# A nanobody against the loops of an alpha/beta hydrolase

This site on an alpha/beta hydrolase is built mostly from loops, where acidic side chains and exposed backbone lie beside prolines and aromatic rings. A binder must cover the nonpolar surfaces while compensating the polar groups for the water they lose.

The target sequence: MEYSILIVPGLGDSTTGHWQDNWLHHFPNAKKVIQDNWNQPQLQDWLTNLNTTIKSIDTPIVIVAHSLAVSLVAHWSQQNDTSKIAGALLVAPADVESPAHTPEEIWNFAPIPLNKLNYPSIVITSDNDPYISVERAEYLSKNWRSRFYNVGSKGHLNFASNLGLWEEGQEILQDLLLQIAQNKK

The starting nanobody (VHH): QVQLVESGGGLVQAGGSLRLSCAASGFPLSHYDMAWFRRAPGKEREFVAYIGVNGDTTEYTDSVKGRFTISRDHAKNTVSLQMNSLRPEDTAVYYCAKLYDGGPTKGAYWGQGTRVTVSA

Predicted complex (target, then binder):
């Protein structure tokens, strides 16, 4: 099955050294959502750009979202026809509803939609993520009807986590792709 | 208002030490990864040291490993760079940076810098 991989970065973009940037250049079928202001995200602007990018892709889409972008994908899925979305890898959701622990720039993405996602998905979490508790990430995954995967103590799974091409993340992506292929039958 | 104010620069002889400080206001340091960069005369800014929000994980560029130590004080909302065994090639303007998830090349907010001059 032919998919486009759609990389959806969070606050501050995912630039050189981030696993999302490495994946963008590693996979020939990867594309990236571009936002106008990576440092001052506004929910409606980010939804518009995500939607425009999704509409421009003619193949089924596997979303690969990190941090704030996990909430963005949840918002988009609540408001739009998801028939083009084959599945989603939802990495290190940031808890936009926790002002005591998160950057204020992301709080306008609250409240996080809790509607189930109508496509296969995996939420990946880290034991020591400073922006969300494991319990909170699991709560989101249950409401979204996502599979839930804990990769141990890997921080926020961002630039600082120094994941490179992130072999474990690629294995989880392959597991998602297998699930997508099985569901088509 | 978000501000980063670097201090502690100056003139020092090779082999000496300096401690740089970065005072943050308008945001809590505990929510962000932080870094030091430097710009030598006629060169682009280069990464020096990083301290992550993830339990204060640190990284350094190779040329400063073992000589420089980054730290932060959440109570004072400051980041520091202890520079030991200074060399003339460490001469630069040193910048404190607030980082977003994307790493040190984009999304950074920069201070005004503090000048360090290391004489032979």
């Amino acid at each position: 099955m032919e998919y486009s991989i759609l990389i959806v970065p969070g606050l501050g973009d995912s630039t050189t050294g981030h696993w999302q940037d490495n994946w963008l250049h590693h996979f020939p079928n990867a594309k990236k959502v571009i936002q106008d202001n990576w440092n001052q995200p506004q929910l409606q602007d980010w939804l518009t750009n995500l939607n425009t990018t999704i509409k421009s892709i003619d193949t089924p889409i596997v979303i690969v979202a990190h941090s704030l972008a996990v909430s963005l994908v949840a918002h988009w899925s609540q408001q739009n026809d998801t028939s083009k979305i084959a599945g989603a890898l939802l990495v290190a959701p940031a808890d936009v509803e926790s002002p005591a622990h998160t950057p204020e720039e992301i709080w306008n993405f609250a409240p996080i939609p809790l509607n189930k996602l109508n496509y296969p998905s995996i939420v990946i979490t880290s034991d020591n993520d400073p922006y969300i508790s494991v319990e909170r990430a699991e709560y989101l995954s249950k409401n979204w009807r996502s599979r839930f995967y804990n990769v141990g103590s890997k921080g926020h799974l961002n630039f600082a986590s120094n994941l490179g091409l992130w072999e474990e993340g690629q294995e989880i992506l392959q597991d998602l792709l297998l699930q997508i292929a099985q569901n088509k039958k | 208002q978000v501000q980063l104010v670097e201090s502690g620069g100056g003139l020092v002889q090779a082999g000496g030490s300096l401690r740089l400080s970065c005072a943050a206001s308008g945001f809590p340091l505990s929510h962000y990864d932080m870094a030091w960069f430097r710009r030598a005369p006629g060169k682009e800014r280069e990464f020096v040291a990083y301290i992550g929000v993830n339990g204060d994980t640190t990284e350094y560029t190779d040329s400063v490993k073992g000589r420089f130590t980054i730290s932060r004080d959440h109570a004072k909302n400051t980041v520091s760079l202890q520079m030991n065994s200074l060399r003339p090639e460490d001469t630069a303007v040193y910048y404190c940076a607030k980082l977003y998830d994307g790493g040190p090349t984009k999304g950074a907010y920069w201070g005004q810098g503090t000048r360090v001059t290391v004489s032979a």

All structures and outcomes here come from computation, with no affinity measured. Residues are numbered sequentially along each chain, not by an antibody scheme. Mutations are always in the binder, and each mutant is compared with its parent, the best design up to that point.

## CDR3 and CDR1 against the target loops

In CDR3, the backbone of G102 hydrogen-bonds to target T15 and the backbone of target D13. Would G102S hurt how this binder sticks?

Yes, it is predicted to hurt, and the parent stays. The mutant cannot be placed reliably on the target. Glycine may allow a close approach or a backbone turn that serine does not.

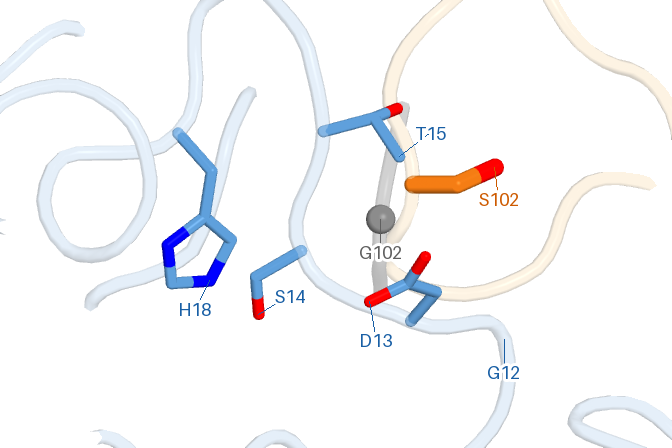
G102S is shown near target D13 and T15, with the old side chain gray, the new one orange and target residues blue. Only one of the repeated predictions is pictured each time, with dashes for its possible hydrogen bonds; some don't hold up in repeat predictions, and the text doesn't count them.

CDR3 residue P104 rests against target F159. True or false: P104M would cost the binder some binding.

False; predicted binding is about the same, and the parent is kept. Methionine still meets F159, plausibly serving as a similar nonpolar partner. Binder H31 and V53 gain packing against target A100 and Y131, respectively, while binder D101 stops packing against target N158 and binder K106 loses its salt bridge to target D13.

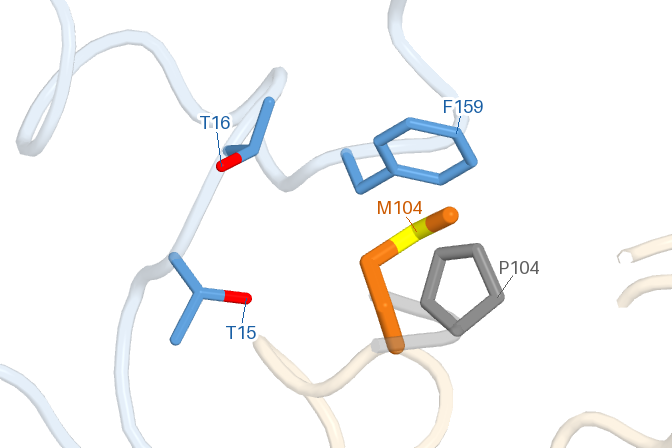
P104M is shown with target T15, T16 and F159.

Y100 in CDR3 lies against target L11, G12 and N39 and hydrogen-bonds to E105, while binder G102 holds target D13 and T15. If Y100M/G102V went into the binder, would the complex be more or less stable?

Less stable, by prediction, so both mutations are dropped. No dependable pose emerges. Losing the tyrosine hydroxyl or crowding the glycine position could each contribute.

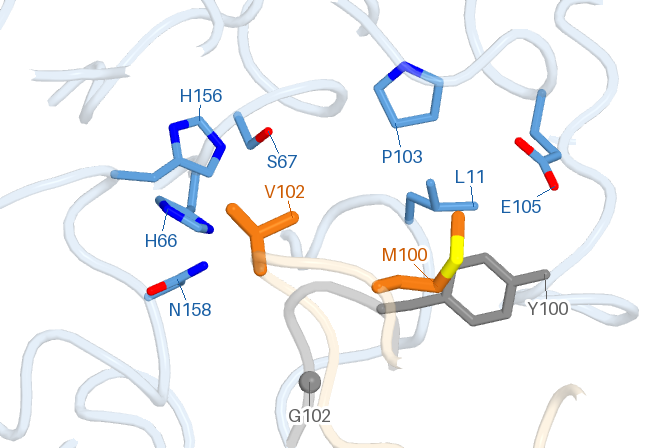
Y100M/G102V is laid onto the parent's pose near target L11, H66 and E105.

Y32 in CDR1 touches target P103 and hydrogen-bonds to E105, and binder P104 meets target F159. Is Y32E/P104A an upgrade?

No, a predicted downgrade, and it is set aside. Its placement is uncertain. A glutamate near target E105 might be repelled, but that cannot be separated from the loss of the proline.

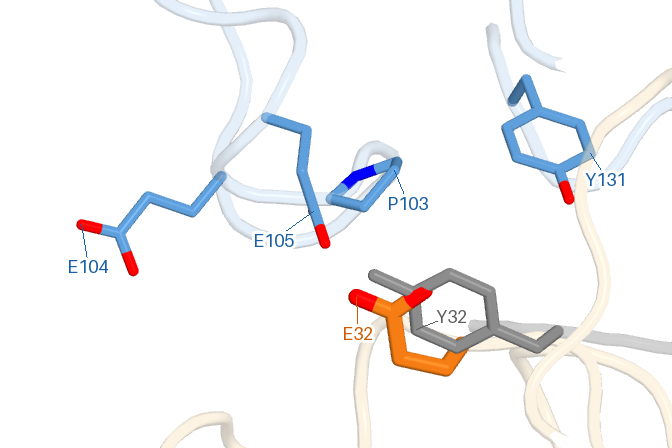
Y32E is shown with target P103, E104, E105 and Y131.

Would G102T, at the glycine whose backbone bonds to target D13 and T15, hurt binding?

Yes, it is expected to hurt, and glycine stays. The modelled pose is too uncertain to read, though branched threonine may fit poorly in a turn suited to glycine.

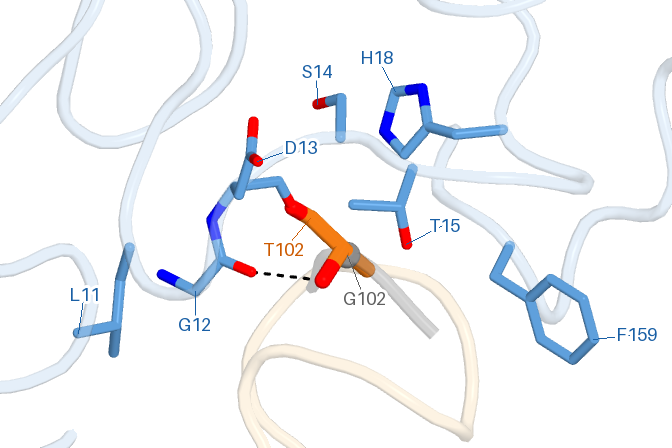
G102T is shown among target G12, D13, T15 and H18.

## The CDR3 flanks and their surroundings

In CDR3, K106 forms a salt bridge with target D13 and leans on T15, while binder G107 only grazes target G12 and N39. True or false: K106L/G107A would cost some binding.

False; it gains predicted binding and becomes the parent. L106 trades the lysine's contacts for packing against target W38, binder A107 brushes target N39, and binder T57 now reaches target A160. Leucine may help by covering the tryptophan, or alanine by stiffening the loop, but neither is tested alone.

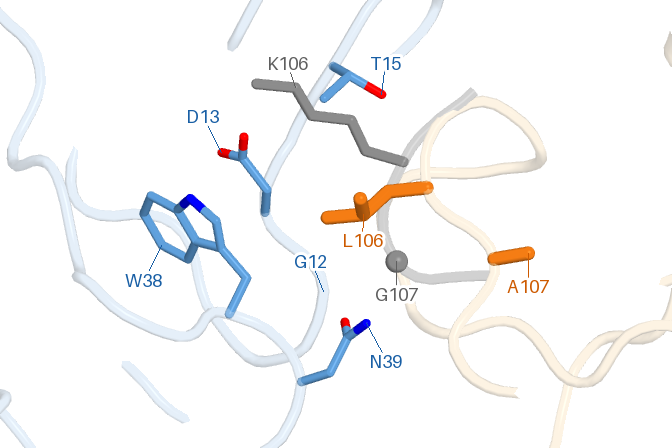
K106L/G107A is shown with target D13, T15, W38 and N39.

Binder L106 now sits against target W38, and binder G102 still bonds to target D13 and T15. With G102S/L106V, would the complex be more or less stable?

Much less stable in the prediction, so the parent stands. There is no trustworthy pose. G102S is already unfavorable alone and probably contributes, leaving the effect of the shorter valine unknown.

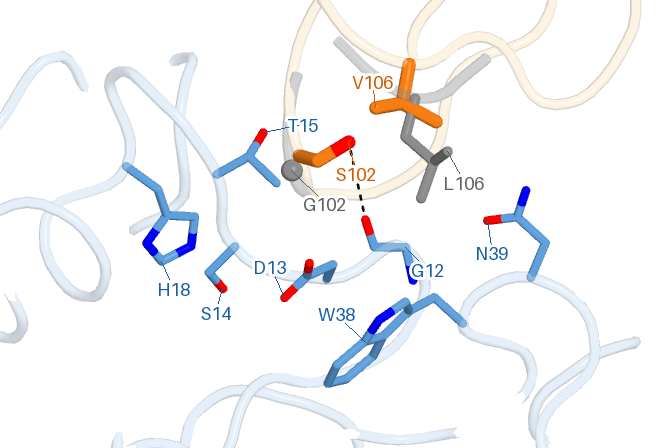
G102S/L106V is shown with target D13, T15 and W38.

Binder Y100 packs against target L11, G12, N39 and E105, and also hydrogen-bonds to that glutamate. Is Y100I an upgrade?

No, a large predicted downgrade, and tyrosine is retained. Although the new contacts cannot be assigned, isoleucine lacks both the broad ring and the hydroxyl, which probably let tyrosine span these separate parts of the target.

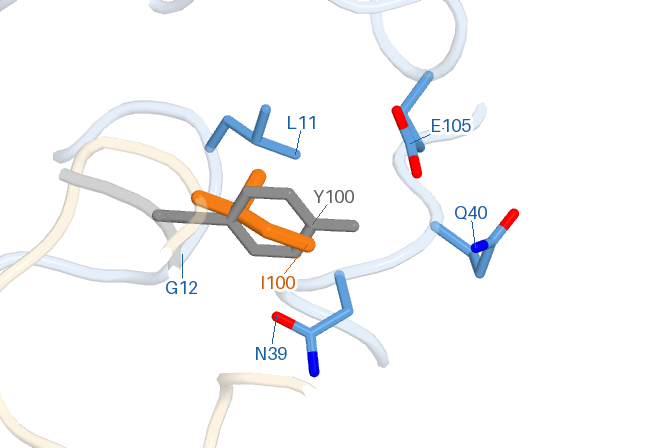
Y100I is shown with target L11, G12, N39 and E105.

T57 in CDR2 touches target A160 and hydrogen-bonds to its backbone, while binder G102 engages target D13 and T15. Would T57S/G102S hurt binding?

Yes, it is predicted to hurt badly, and neither mutation is kept. The binding geometry is unresolved. Serine preserves the hydroxyl at position 57, so suspicion falls on G102S, though the missing threonine methyl could matter too.

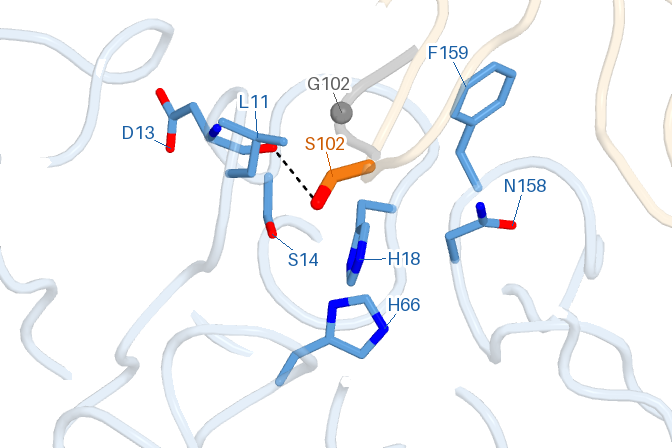
G102S is shown with target L11, D13, H18 and F159.

## CDR2 and the neighboring CDR3 surface

E59 in CDR2 has no steady partner on the target, and binder L106 contacts target W38. True or false: E59L/L106K would cost some binding.

False; predicted binding improves, and this mutant becomes the parent, still carrying A107. Binder L59 settles against target F159 and the restored K106 regains its salt bridge to target D13, although binder D101 loses a backbone hydrogen bond to target L11. Leucine plausibly suits the phenyl ring better than glutamate does, but the gain belongs to the pair.

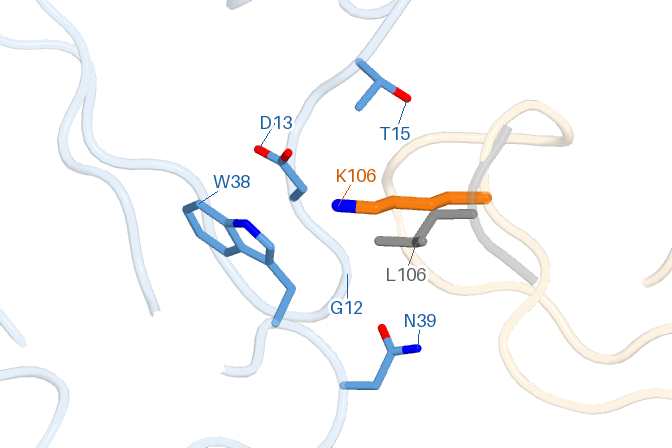
L106K is shown with target D13, T15 and W38.

In this parent too, the G102 backbone bonds to target D13 and T15. If G102S went in here, would the complex be more or less stable?

Less stable, as modelled, so glycine remains. Serine only skims target G12, D13, T15 and F159, without the glycine's hydrogen bonds. Binder H31, Y32 and V53 pick up contacts, while binder T57 loses its packing against target A160. This suggests that even a small side chain displaces the loop.

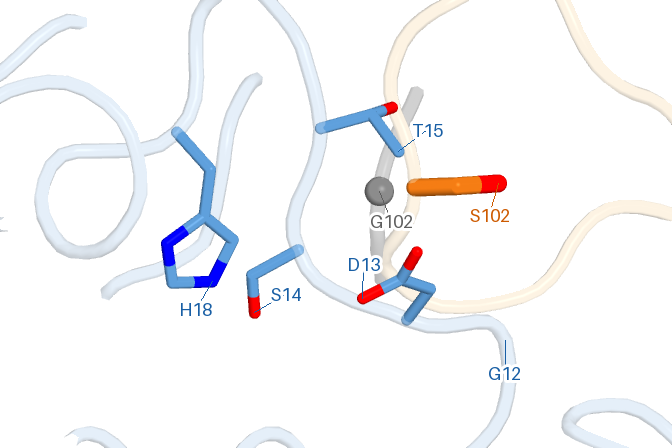
G102S is shown with target G12, D13, S14 and T15.

N54 in CDR2 makes only glancing contact with target N128 and P130. Is N54L an upgrade?

Yes, a predicted upgrade, and it is carried forward. Leucine lightly touches the same residues and target G155, so the contacts do not explain the gain well. A nonpolar group may simply be easier to accommodate beside the proline.

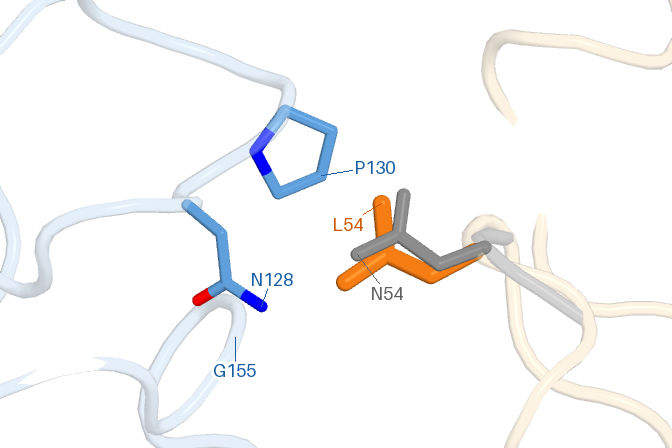
N54L is shown with target N128, P130 and G155.

Binder L54 now sits at the fringe of target N128, P130 and G155. Would L54K hurt how the binder sticks?

Yes, the predicted loss is large, and leucine stays. Lysine packs against target P130, and binder Y32, V53 and L59 add contacts. However, binder T57 lets go of target A160, and binder H31 loses its backbone hydrogen bond to target Y131. Partly burying a charge beside proline may be costly and shift the binder.

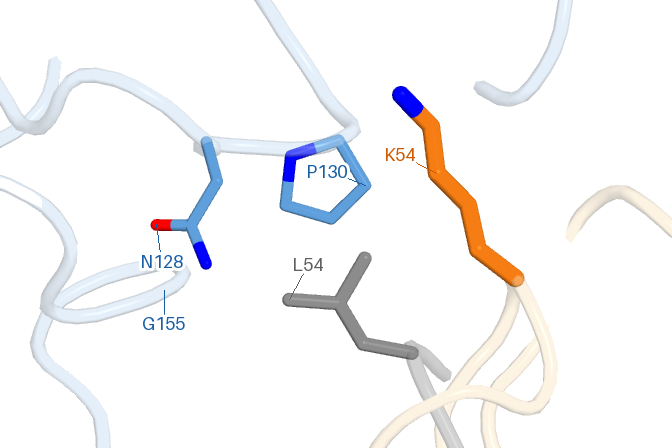
L54K is shown with target N128, P130 and G155.

## Rings and polar groups in CDR1 and CDR3

Binder Y32 and Y100 both pack against and hydrogen-bond to target E105. The former also covers target P103, and the latter target L11, G12 and N39. True or false: Y32F/Y100I would cost some binding.

True, much predicted binding is lost, and the parent is unchanged. Both replacements lose E105 while keeping their other packing partners. Binder D101 also loses its contacts with target H66, S67 and F159. The hydroxyls probably help satisfy the glutamate, but Y100I is very unfavorable alone, so the cost of Y32F is unknown.

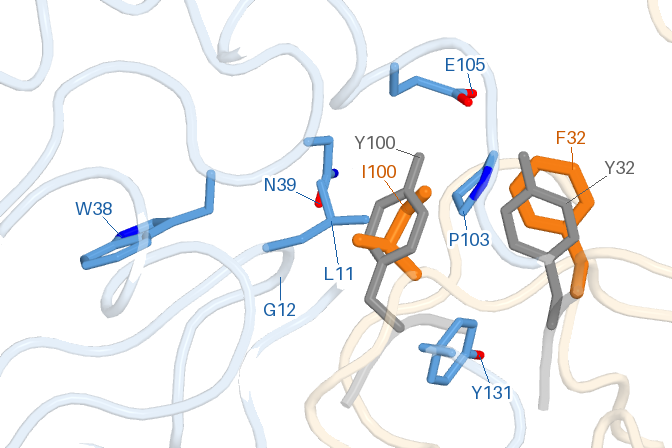
Y32F/Y100I is shown with target L11, N39, P103 and E105.

Binder P104 still lies against target F159. Would P104I make the complex more or less stable?

Far less stable, by prediction, so proline is kept. Isoleucine still touches F159, but binder D101 switches its backbone hydrogen bond from target F159 to L11. Binder G102 gains a backbone bond to target D13 that this parent lacks, and binder T57 loses target A160. Since flexible methionine is tolerated in the starting design, branching or the altered surroundings may be the problem.

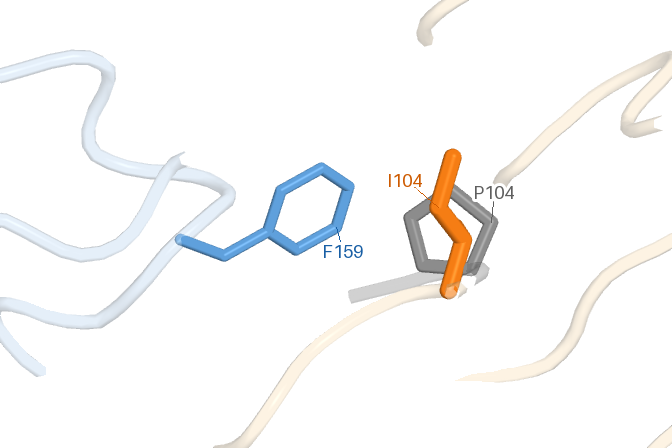
P104I is shown beside target F159.

H31 in CDR1 lies along target H101, T102 and P103, hydrogen-bonds to the backbone of target A100 and T102, and reaches target Y131 through its own backbone. D101 in CDR3 packs against target H66 and N158, hydrogen-bonds to S67 and N158, and shares a backbone bond with F159. Is H31N/D101S an upgrade?

No, a steep predicted downgrade, and it is not adopted. N31 loses target A100 and P103, while S101 keeps only its packing against target N158. Binder Y32 gains a bond to the backbone of target E104, but binder Y50 loses target A160. Both smaller side chains probably fall short of their polar partners, though their separate costs are unknown.

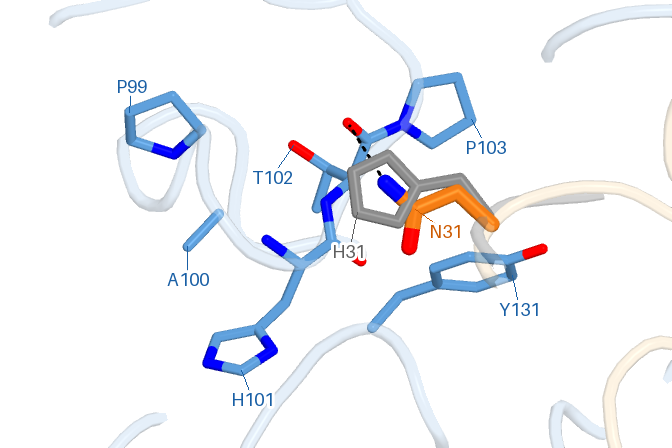
H31N is shown with target A100, H101, T102, P103 and Y131.

## The whole interface

The best design overall carries N54L/E59L/G107A and is predicted to bind far better than the start, with a confidently modelled interface.

Its sequence: QVQLVESGGGLVQAGGSLRLSCAASGFPLSHYDMAWFRRAPGKEREFVAYIGVLGDTTLYTDSVKGRFTISRDHAKNTVSLQMNSLRPEDTAVYYCAKLYDGGPTKAAYWGQGTRVTVSA

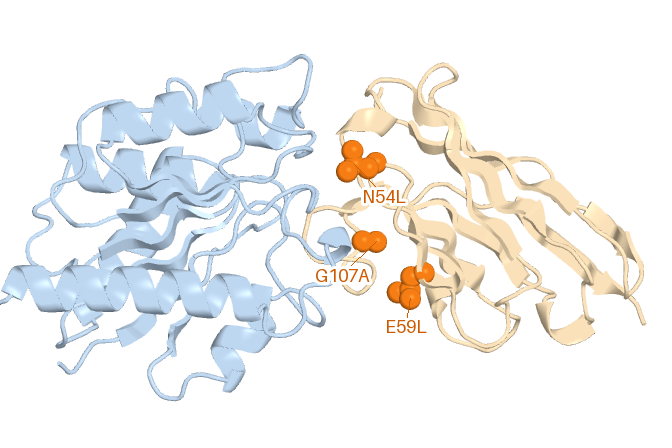
The final complex is shown with the target pale blue, the binder pale orange and side chains that differ from the start as orange spheres.

The predictions favor keeping the binder's polar network. Y32, Y100 and K98 surround target E105, with the clearest evidence for tyrosine at 100. Binder H31 bonds to the backbone around target T102, and binder D101 reaches target S67 and N158. Binder T105 and K106 meet target T15 and D13, although leucine at 106 also appears in an improved mutant.

Around that network, the predictions favor nonpolar cover. Binder Y50, L59 and P104 gather at target F159, binder T57 holds target A160, and binder V53 and L54 lie by target P130. They also favor glycine at binder position 102, even though its early hydrogen bonds are not steady features of the final model.

The changes they most clearly disfavor are serine or threonine at 102, isoleucine at 100 or 104, and lysine at 54. Y32E/P104A and H31N/D101S are also predicted to weaken binding, but are judged only as pairs.